# A minibinder against a Pseudomonas DUF596 protein

The target was a DUF596 domain-containing protein from Pseudomonas, possibly a single domain of it. Its binding site consisted largely of loops bearing aromatic and acidic residues, together with a helical face and the C-terminal strand.

Target sequence: MKISDETYRQIAELGEGFDVNALWLNLAQALSQSGFEERKTLFLQLLRRLLTEGRVKLAADSFLTGSVEEQVDAYLQAFPDEGQLDEDVFWLNSKGECWVPGGLVWCFEDGREVWT

Starting 69-residue minibinder: QRKLTKEERVELVKEAVKEVFKDEADSKFAKAIVAKFEQGKGPPLETPEEVRENIERSKLQYEQEKARQ

Modelled complex:
């Protein structure tokens, strides 16, 4: 399963400057009726592309280290099961705890970084 | 110019959430933002201005989220 280049462009444009929750929601709107596992797979593809293209970095208190593949794998390993995500906020689990290894830092051509 | 400590950052986040979210400052999303910074998982924002901008962007996303319901 792959995100088309047009869909990728739309999701990235709409989410620019915002946290990962915006990407998760925008993906759902673009996919129409996707199941959890499909949406999760495509979200990780989206994240991989954004990281590979240098449009985002990942950070919590500091930038994540490692390759793009290692950082995407960190997201996969931390990703809650369907019943354990918060209903409203993607980066929260059902216990109200932030589960993501790092949030998005948007990187613009002029060198400006926007922390989310 | 002095950089924020983690503790100072959390307090500024709480104040910004109150100011930006207003009557929705006790909503689940607003509380989740504060909790993220309390967990040490929030971004290392260095100035009160960066904190306010971060919270304002978070509110914009929250409003878009509500509009989808």
């Amino acid at each position: 399963m792959k995100i088309s280049d047009e869909t990728y462009r739309q999701i990235a444009e709409l989410g620019e400057g915002f946290d990962v929750n915006a990407l998760w929601l925008n993906l759902a709107q673009a996919l129409s009726q996707s199941g959890f596992e499909e949406r999760k797979t495509l979200f990780l593809q989206l994240l991989r592309r954004l990281l590979t293209e240098g449009r985002v970095k990942l950070a919590a208190d500091s930038f994540l280290t490692g390759s793009v593949e290692e950082q995407v794998d960190a997201y996969l390993q931390a990703f809650p099961d369907e019943g354990q995500l918060d209903e409203d906020v993607f980066w929260l689990n059902s216990k109200g705890e932030c589960w993501v290894p790092g949030g998005l830092v948007w990187c613009f051509e002029d060198g400006r970084e926007v922390w989310t | 110019q002095r950089k924020l400590t983690k503790e100072e950052r959390v307090e500024l986040v709480k104040e910004a959430v109150k100011e930006v979210f207003k009557d929705e400052a006790d909503s689940k999303f607003a509380k989740a933002i504060v909790a993220k910074f309390e967990q040490g998982k929030g971004p290392p924002l260095e100035t009160p201005e960066e904190v306010r901008e971060n919270i304002e962007r978070s509110k914009l996303q929250y409003e878009q989220e509500k509009a989808r319901q």

All structures and outcomes here came from computational prediction, and none was confirmed by experiment. Each mutant was built on and compared with the parent, the best design up to that point.

## Two helices and their connecting loop

The first mutant, A32Q in helix 2 with L60W in helix 3, was predicted to be deleterious. Binder A32 had rested against target W91 and L92, whereas glutamine met L92 and G96. The tryptophan lay on target F18, as leucine had. The longer side chain may have fitted poorly beside W91, but neither substitution was tested alone.

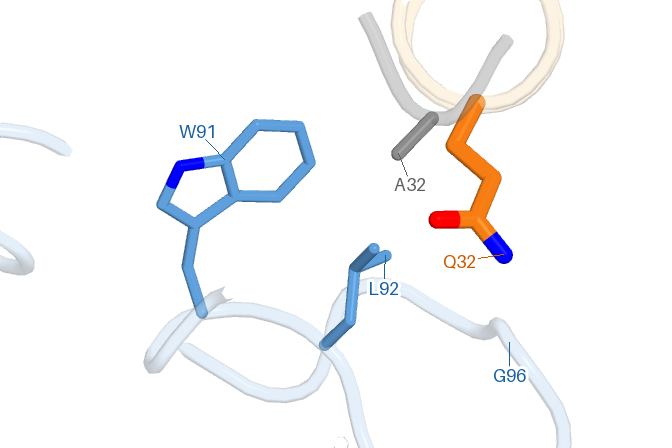
A32Q beside target W91, L92 and G96, with the old side chain gray, the new one orange and target residues blue. Each close-up shows one of several predicted models, with close polar atoms joined by dashes; a bond that most other predictions lack is treated as absent in the text.

P43T with Q61H was predicted to be neutral. In the binder's loop, threonine kept proline's contacts with target W115 and T116 and added a hydrogen bond to the T116 backbone. In helix 3, histidine exchanged a hydrogen bond to target D19 for one to N21 and leaned on F18 and A22, for no net gain.

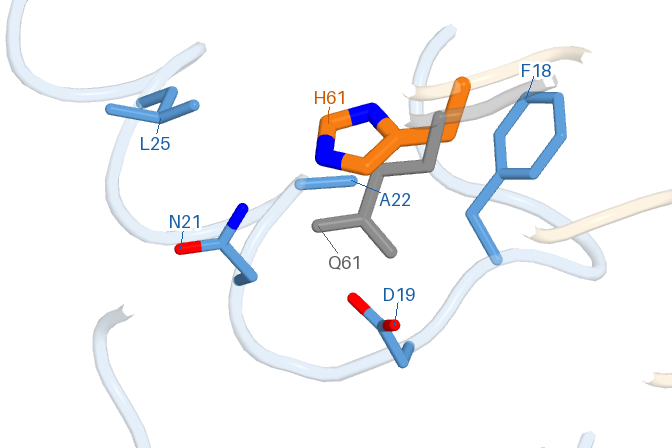
Q61H among target F18, D19, N21 and A22.

The loop substitutions G42D and L45G came out level with the parent. Before and after, position 42 only grazed the area around target A60, and position 45 only brushed target W115. Nearby, binder E53 gained a salt bridge to target R112 while binder P44 lost its packing, perhaps an even trade.

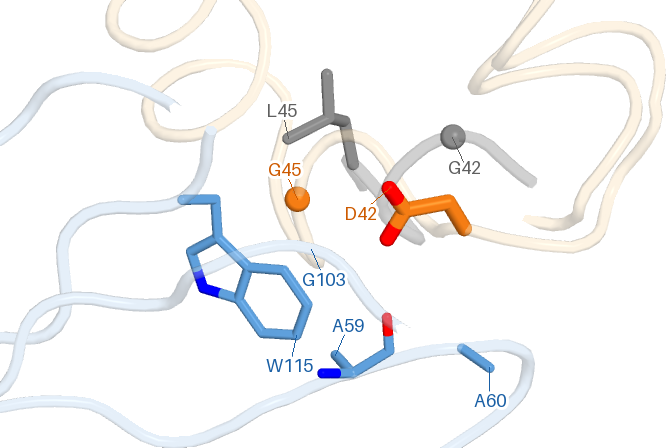
G42D and L45G near target A59, A60, G103 and W115.

L60K with E65Q was computed to be favorable, and this mutant became the parent. Lysine gave up leucine's contact with target F18 and found no stable partner. Binder E65 had hydrogen-bonded to target N21 and touched L25; glutamine lay across F18, A22 and L25. Both substitutions made the binder more positive, which may have suited this acidic target.

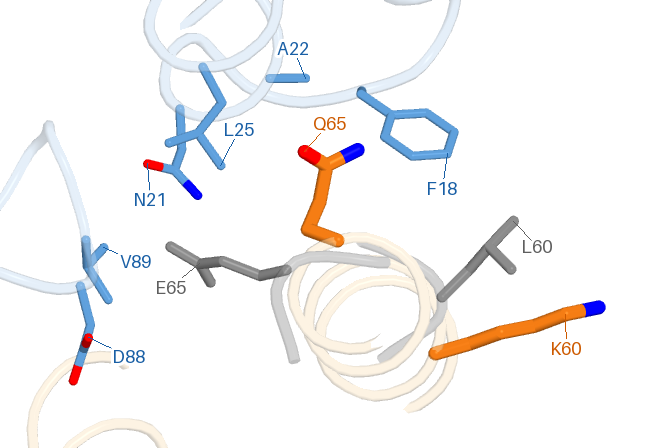
E65Q and L60K with target F18, N21, A22, L25, D88 and V89.

Q61M made no appreciable difference to the prediction. In this parent, the glutamine touched target F18 and hydrogen-bonded to the G17 backbone. Methionine lost the bond but packed against F18 and D19, which apparently compensated.

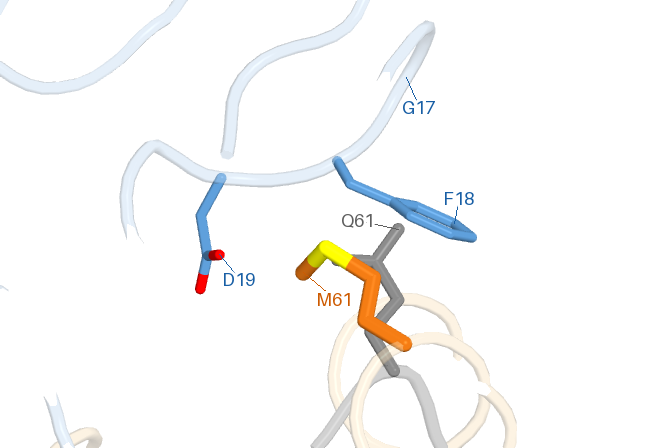
Q61M next to target G17, F18 and D19.

## Helix 2 and the loop beyond it

A32M with K36L came out far behind in the prediction. Methionine kept target L92 but lost W91, as glutamine had at this position. Leucine preserved the packing of binder K36 against target W91 and C98, but had no amino group to hydrogen-bond to the T116 backbone. Either loss could have contributed.

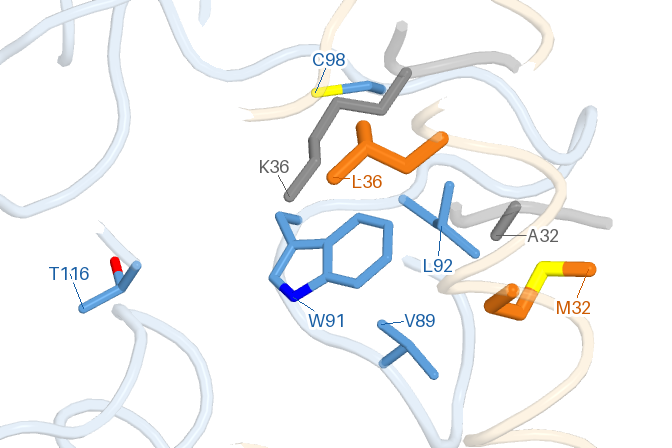
K36L and A32M with target V89, W91, L92, C98 and T116.

K28R was equivalent to the parent by the score. Lysine had formed salt bridges with target D86 and D88, and arginine retained the one to D86. A positive charge near this acidic loop may have been enough, whatever its exact geometry.

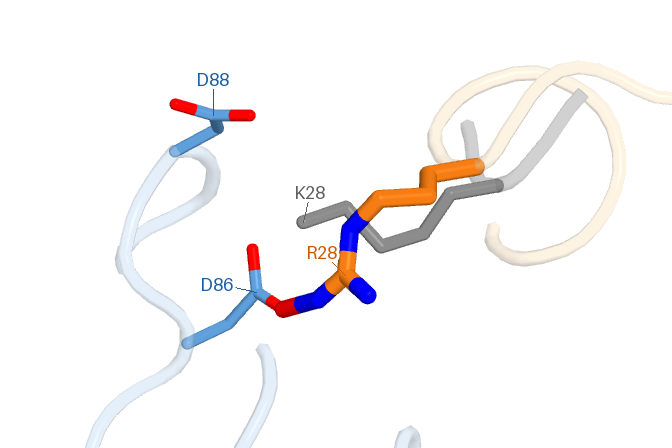
K28R facing target D86 and D88.

The prediction for K41S was neutral. The lysine had lain against target A60 and C98 and hydrogen-bonded to the backbones of C98 and V100, all of which serine scarcely reached. Those contacts were either dispensable or offset by new ones, including a salt bridge from binder R9 to target D61.

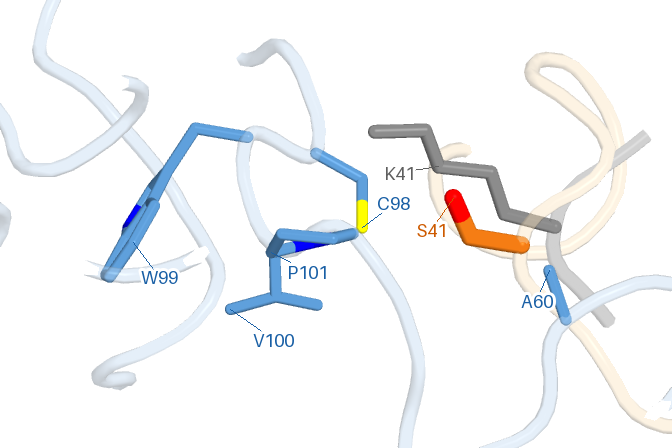
K41S near target A60, C98, W99, V100 and P101.

K36M with R68V gave a much poorer predicted binder. Methionine, like leucine before it, stayed on target W91 and C98 without bonding to the T116 backbone. At the end of helix 3, valine lost arginine's hydrogen bond to target N26 and only skimmed Q29. The two mutants at position 36 suggested that lysine's amino group mattered, although each carried a second substitution.

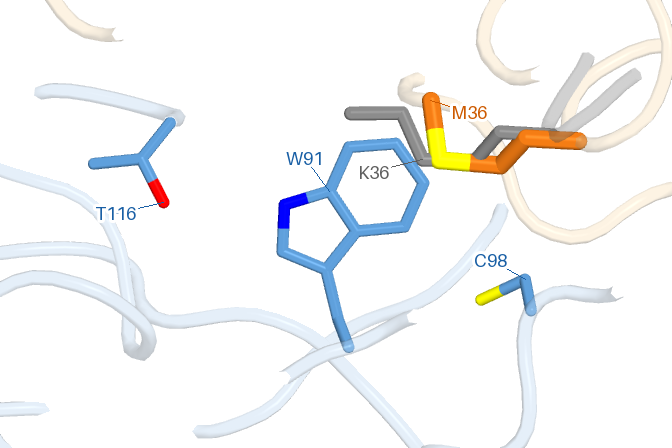
K36M beside target W91, C98 and T116.

V34I with P44K was computed to be unfavorable. Binder position 34 made no lasting target contact with either side chain. Binder P44 had touched target D61 and W115, and lysine kept only D61. Losing the tryptophan contact or proline's rigidity could explain this, as could an effect of isoleucine within the binder.

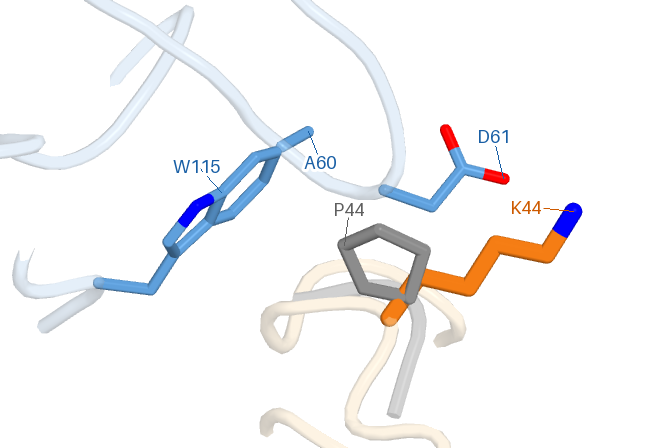
P44K with target A60, D61 and W115.

I33V came out far ahead in the prediction and was carried forward. Isoleucine had only glanced off target W91, whereas valine, a methylene smaller, packed against it. Binder A32 gained contact with target V89, and binder Q39 bonded to the target G96 backbone, while binder F29 and K36 lost packing. The smaller residue probably let helix 2 settle differently against this loop.

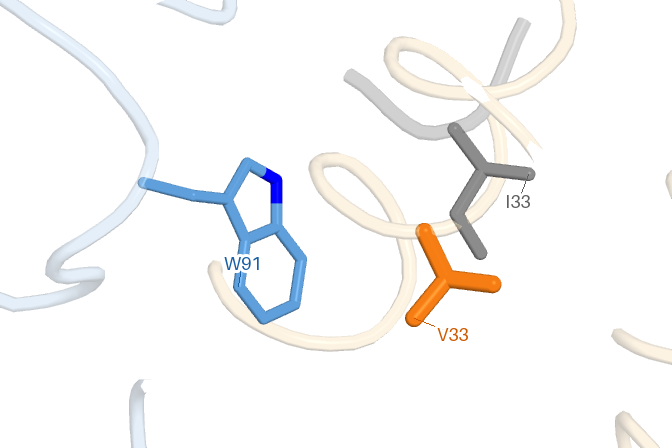
I33V beside target W91.

## Helix 3 and the aromatic patches

A16F with N54F was superior by the score and became the parent. Position 16, in helix 1, had no persistent target contact before or after. Binder N54 had hydrogen-bonded to the target W115 backbone; phenylalanine instead packed against W115 and T116, while binder R57 picked up a bond to that backbone. Covering the tryptophan was a plausible benefit, but F16 may also have acted through the binder's fold.

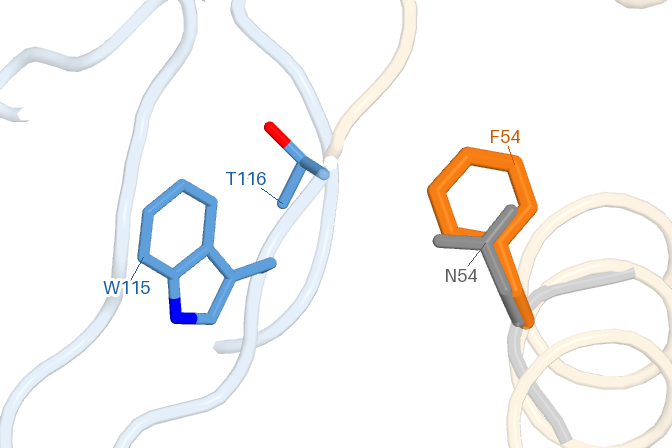
N54F against target W115 and T116.

G42I with R68T was predicted to be deleterious. Isoleucine, like glycine, stayed at the fringe of target A60 and D61. Threonine kept the hydrogen bond from its own backbone to target Q29, but lost arginine's packing there and its bond to target N26, presumably for lack of reach.

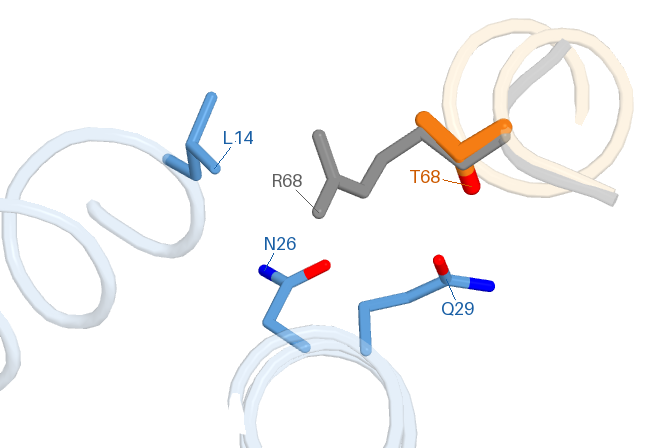
R68T near target L14, N26 and Q29.

A32S with Q64F was computed to be strongly unfavorable. Serine touched target V89, W91 and L92 just as alanine had, and phenylalanine replaced glutamine on target F18, so the direct contacts explained little. A hydroxyl may have been costly among those hydrophobic residues, or the new ring may have displaced binder R57 and K60, both of which lost contact with target F18.

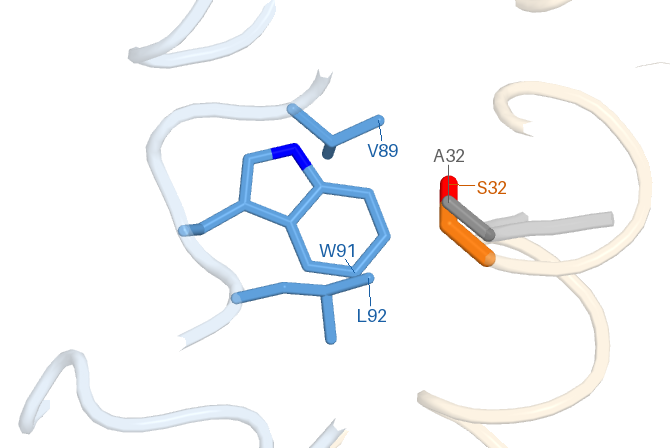
A32S among target V89, W91 and L92.

Q61N was inferior by the score. Asparagine retained contact with target F18 and the hydrogen bond to the D19 backbone, but lost A22 and the bond to the D19 side chain. Since methionine and histidine had been tolerated in earlier parents, reach seemed more important here than any particular hydrogen bond.

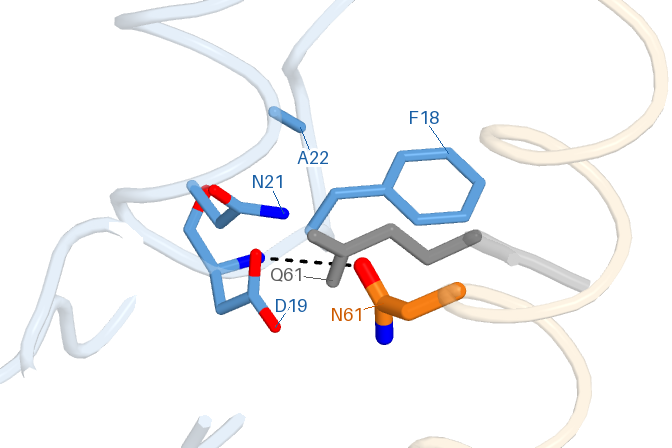
Q61N with target F18, D19, N21 and A22.

P43Y with R68V came out behind in the prediction. Tyrosine kept target W115 and T116, extended to A59 and G103, and hydrogen-bonded to T116 and the L104 backbone. Valine, however, lost arginine's hold on target N26 and Q29. That loss may have outweighed the gains, or the bulky ring may have disturbed helix 2, which also shed some contacts.

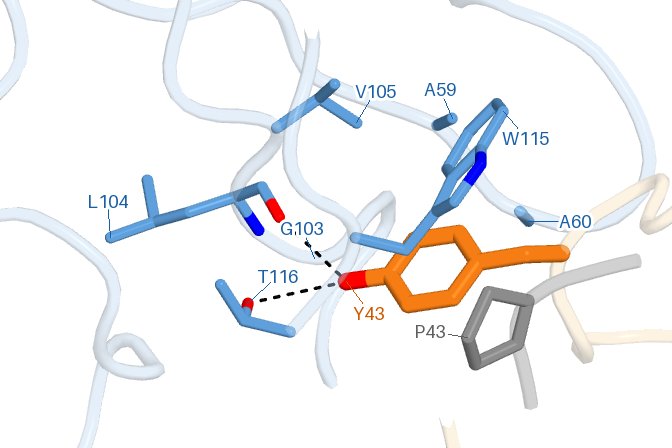
P43Y surrounded by target A59, G103, L104, W115 and T116.

F54V was predicted to be neutral, so phenylalanine stayed. Valine kept target W115 and lost T116, while binder L45 also came to rest on W115. An aromatic ring therefore appeared unnecessary at this position.

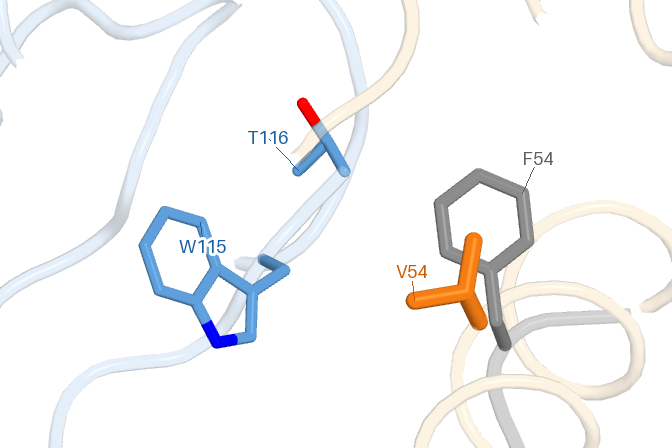
F54V beside target W115 and T116.

A32I with K60R was a far poorer predicted binder. Isoleucine kept target V89 and W91 but lost L92, and arginine gave up lysine's contact with target F18. Farther away, binder F54 lost target W115 and binder P43 lost target T116. A branched residue wedged under helix 2 might have shifted the interface, though the arginine could have shared the blame.

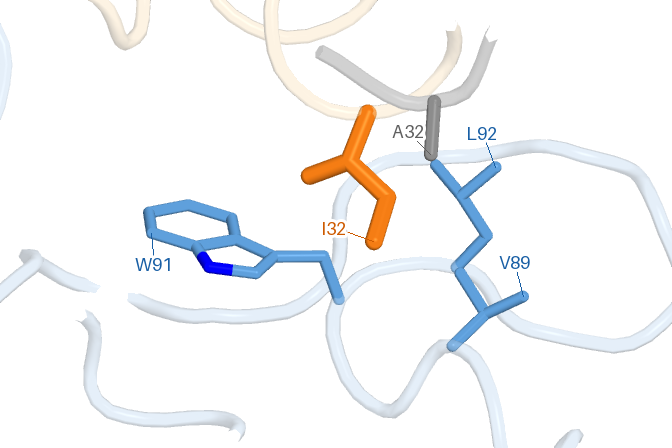
A32I against target V89, W91 and L92.

## The whole interface

The best design carried A16F, I33V, N54F, L60K and E65Q. It came out far ahead of the starting design, and its interface was predicted with confidence.

Final sequence: QRKLTKEERVELVKEFVKEVFKDEADSKFAKAVVAKFEQGKGPPLETPEEVREFIERSKKQYEQQKARQ

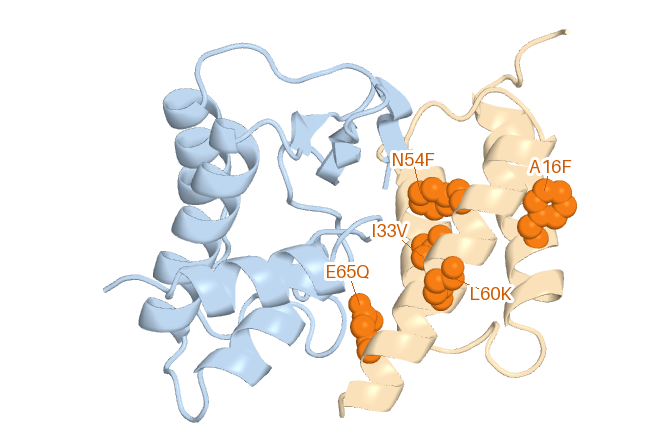
The final complex, with the target pale blue, the binder pale orange and side chains that differ from the start as orange spheres.

On binder helix 2, the predictions favored small nonpolar residues against target V89, W91 and L92. Valine at 33 was the only improvement traced to a single substitution. Alanine appeared best at 32, since every mutant with a larger or more polar residue there fell behind, though always with a second substitution. With the same caveat, the predictions favored lysine over a purely hydrophobic residue at 36, where it both packed on target W91 and bonded to the T116 backbone. Either lysine or arginine served at 28, opposite target D86 and D88.

On helix 3, the favored designs had a hydrophobic residue at 54 against target W115, a side chain longer than asparagine at 61 beside target F18 and D19, and the K60 and Q65 pair. Binder R57, never varied, spanned target F18, V114 and the W115 backbone. Arginine at 68 reached target N26 and Q29, and every paired mutant that shortened it came out behind.

The binder's loop tolerated several substitutions without gain, although mutants carrying I42, Y43 or K44 fared worse. Overall, the predictions argued against enlarging position 32, removing the amino group at 36, or shortening the side chains at 61 and 68.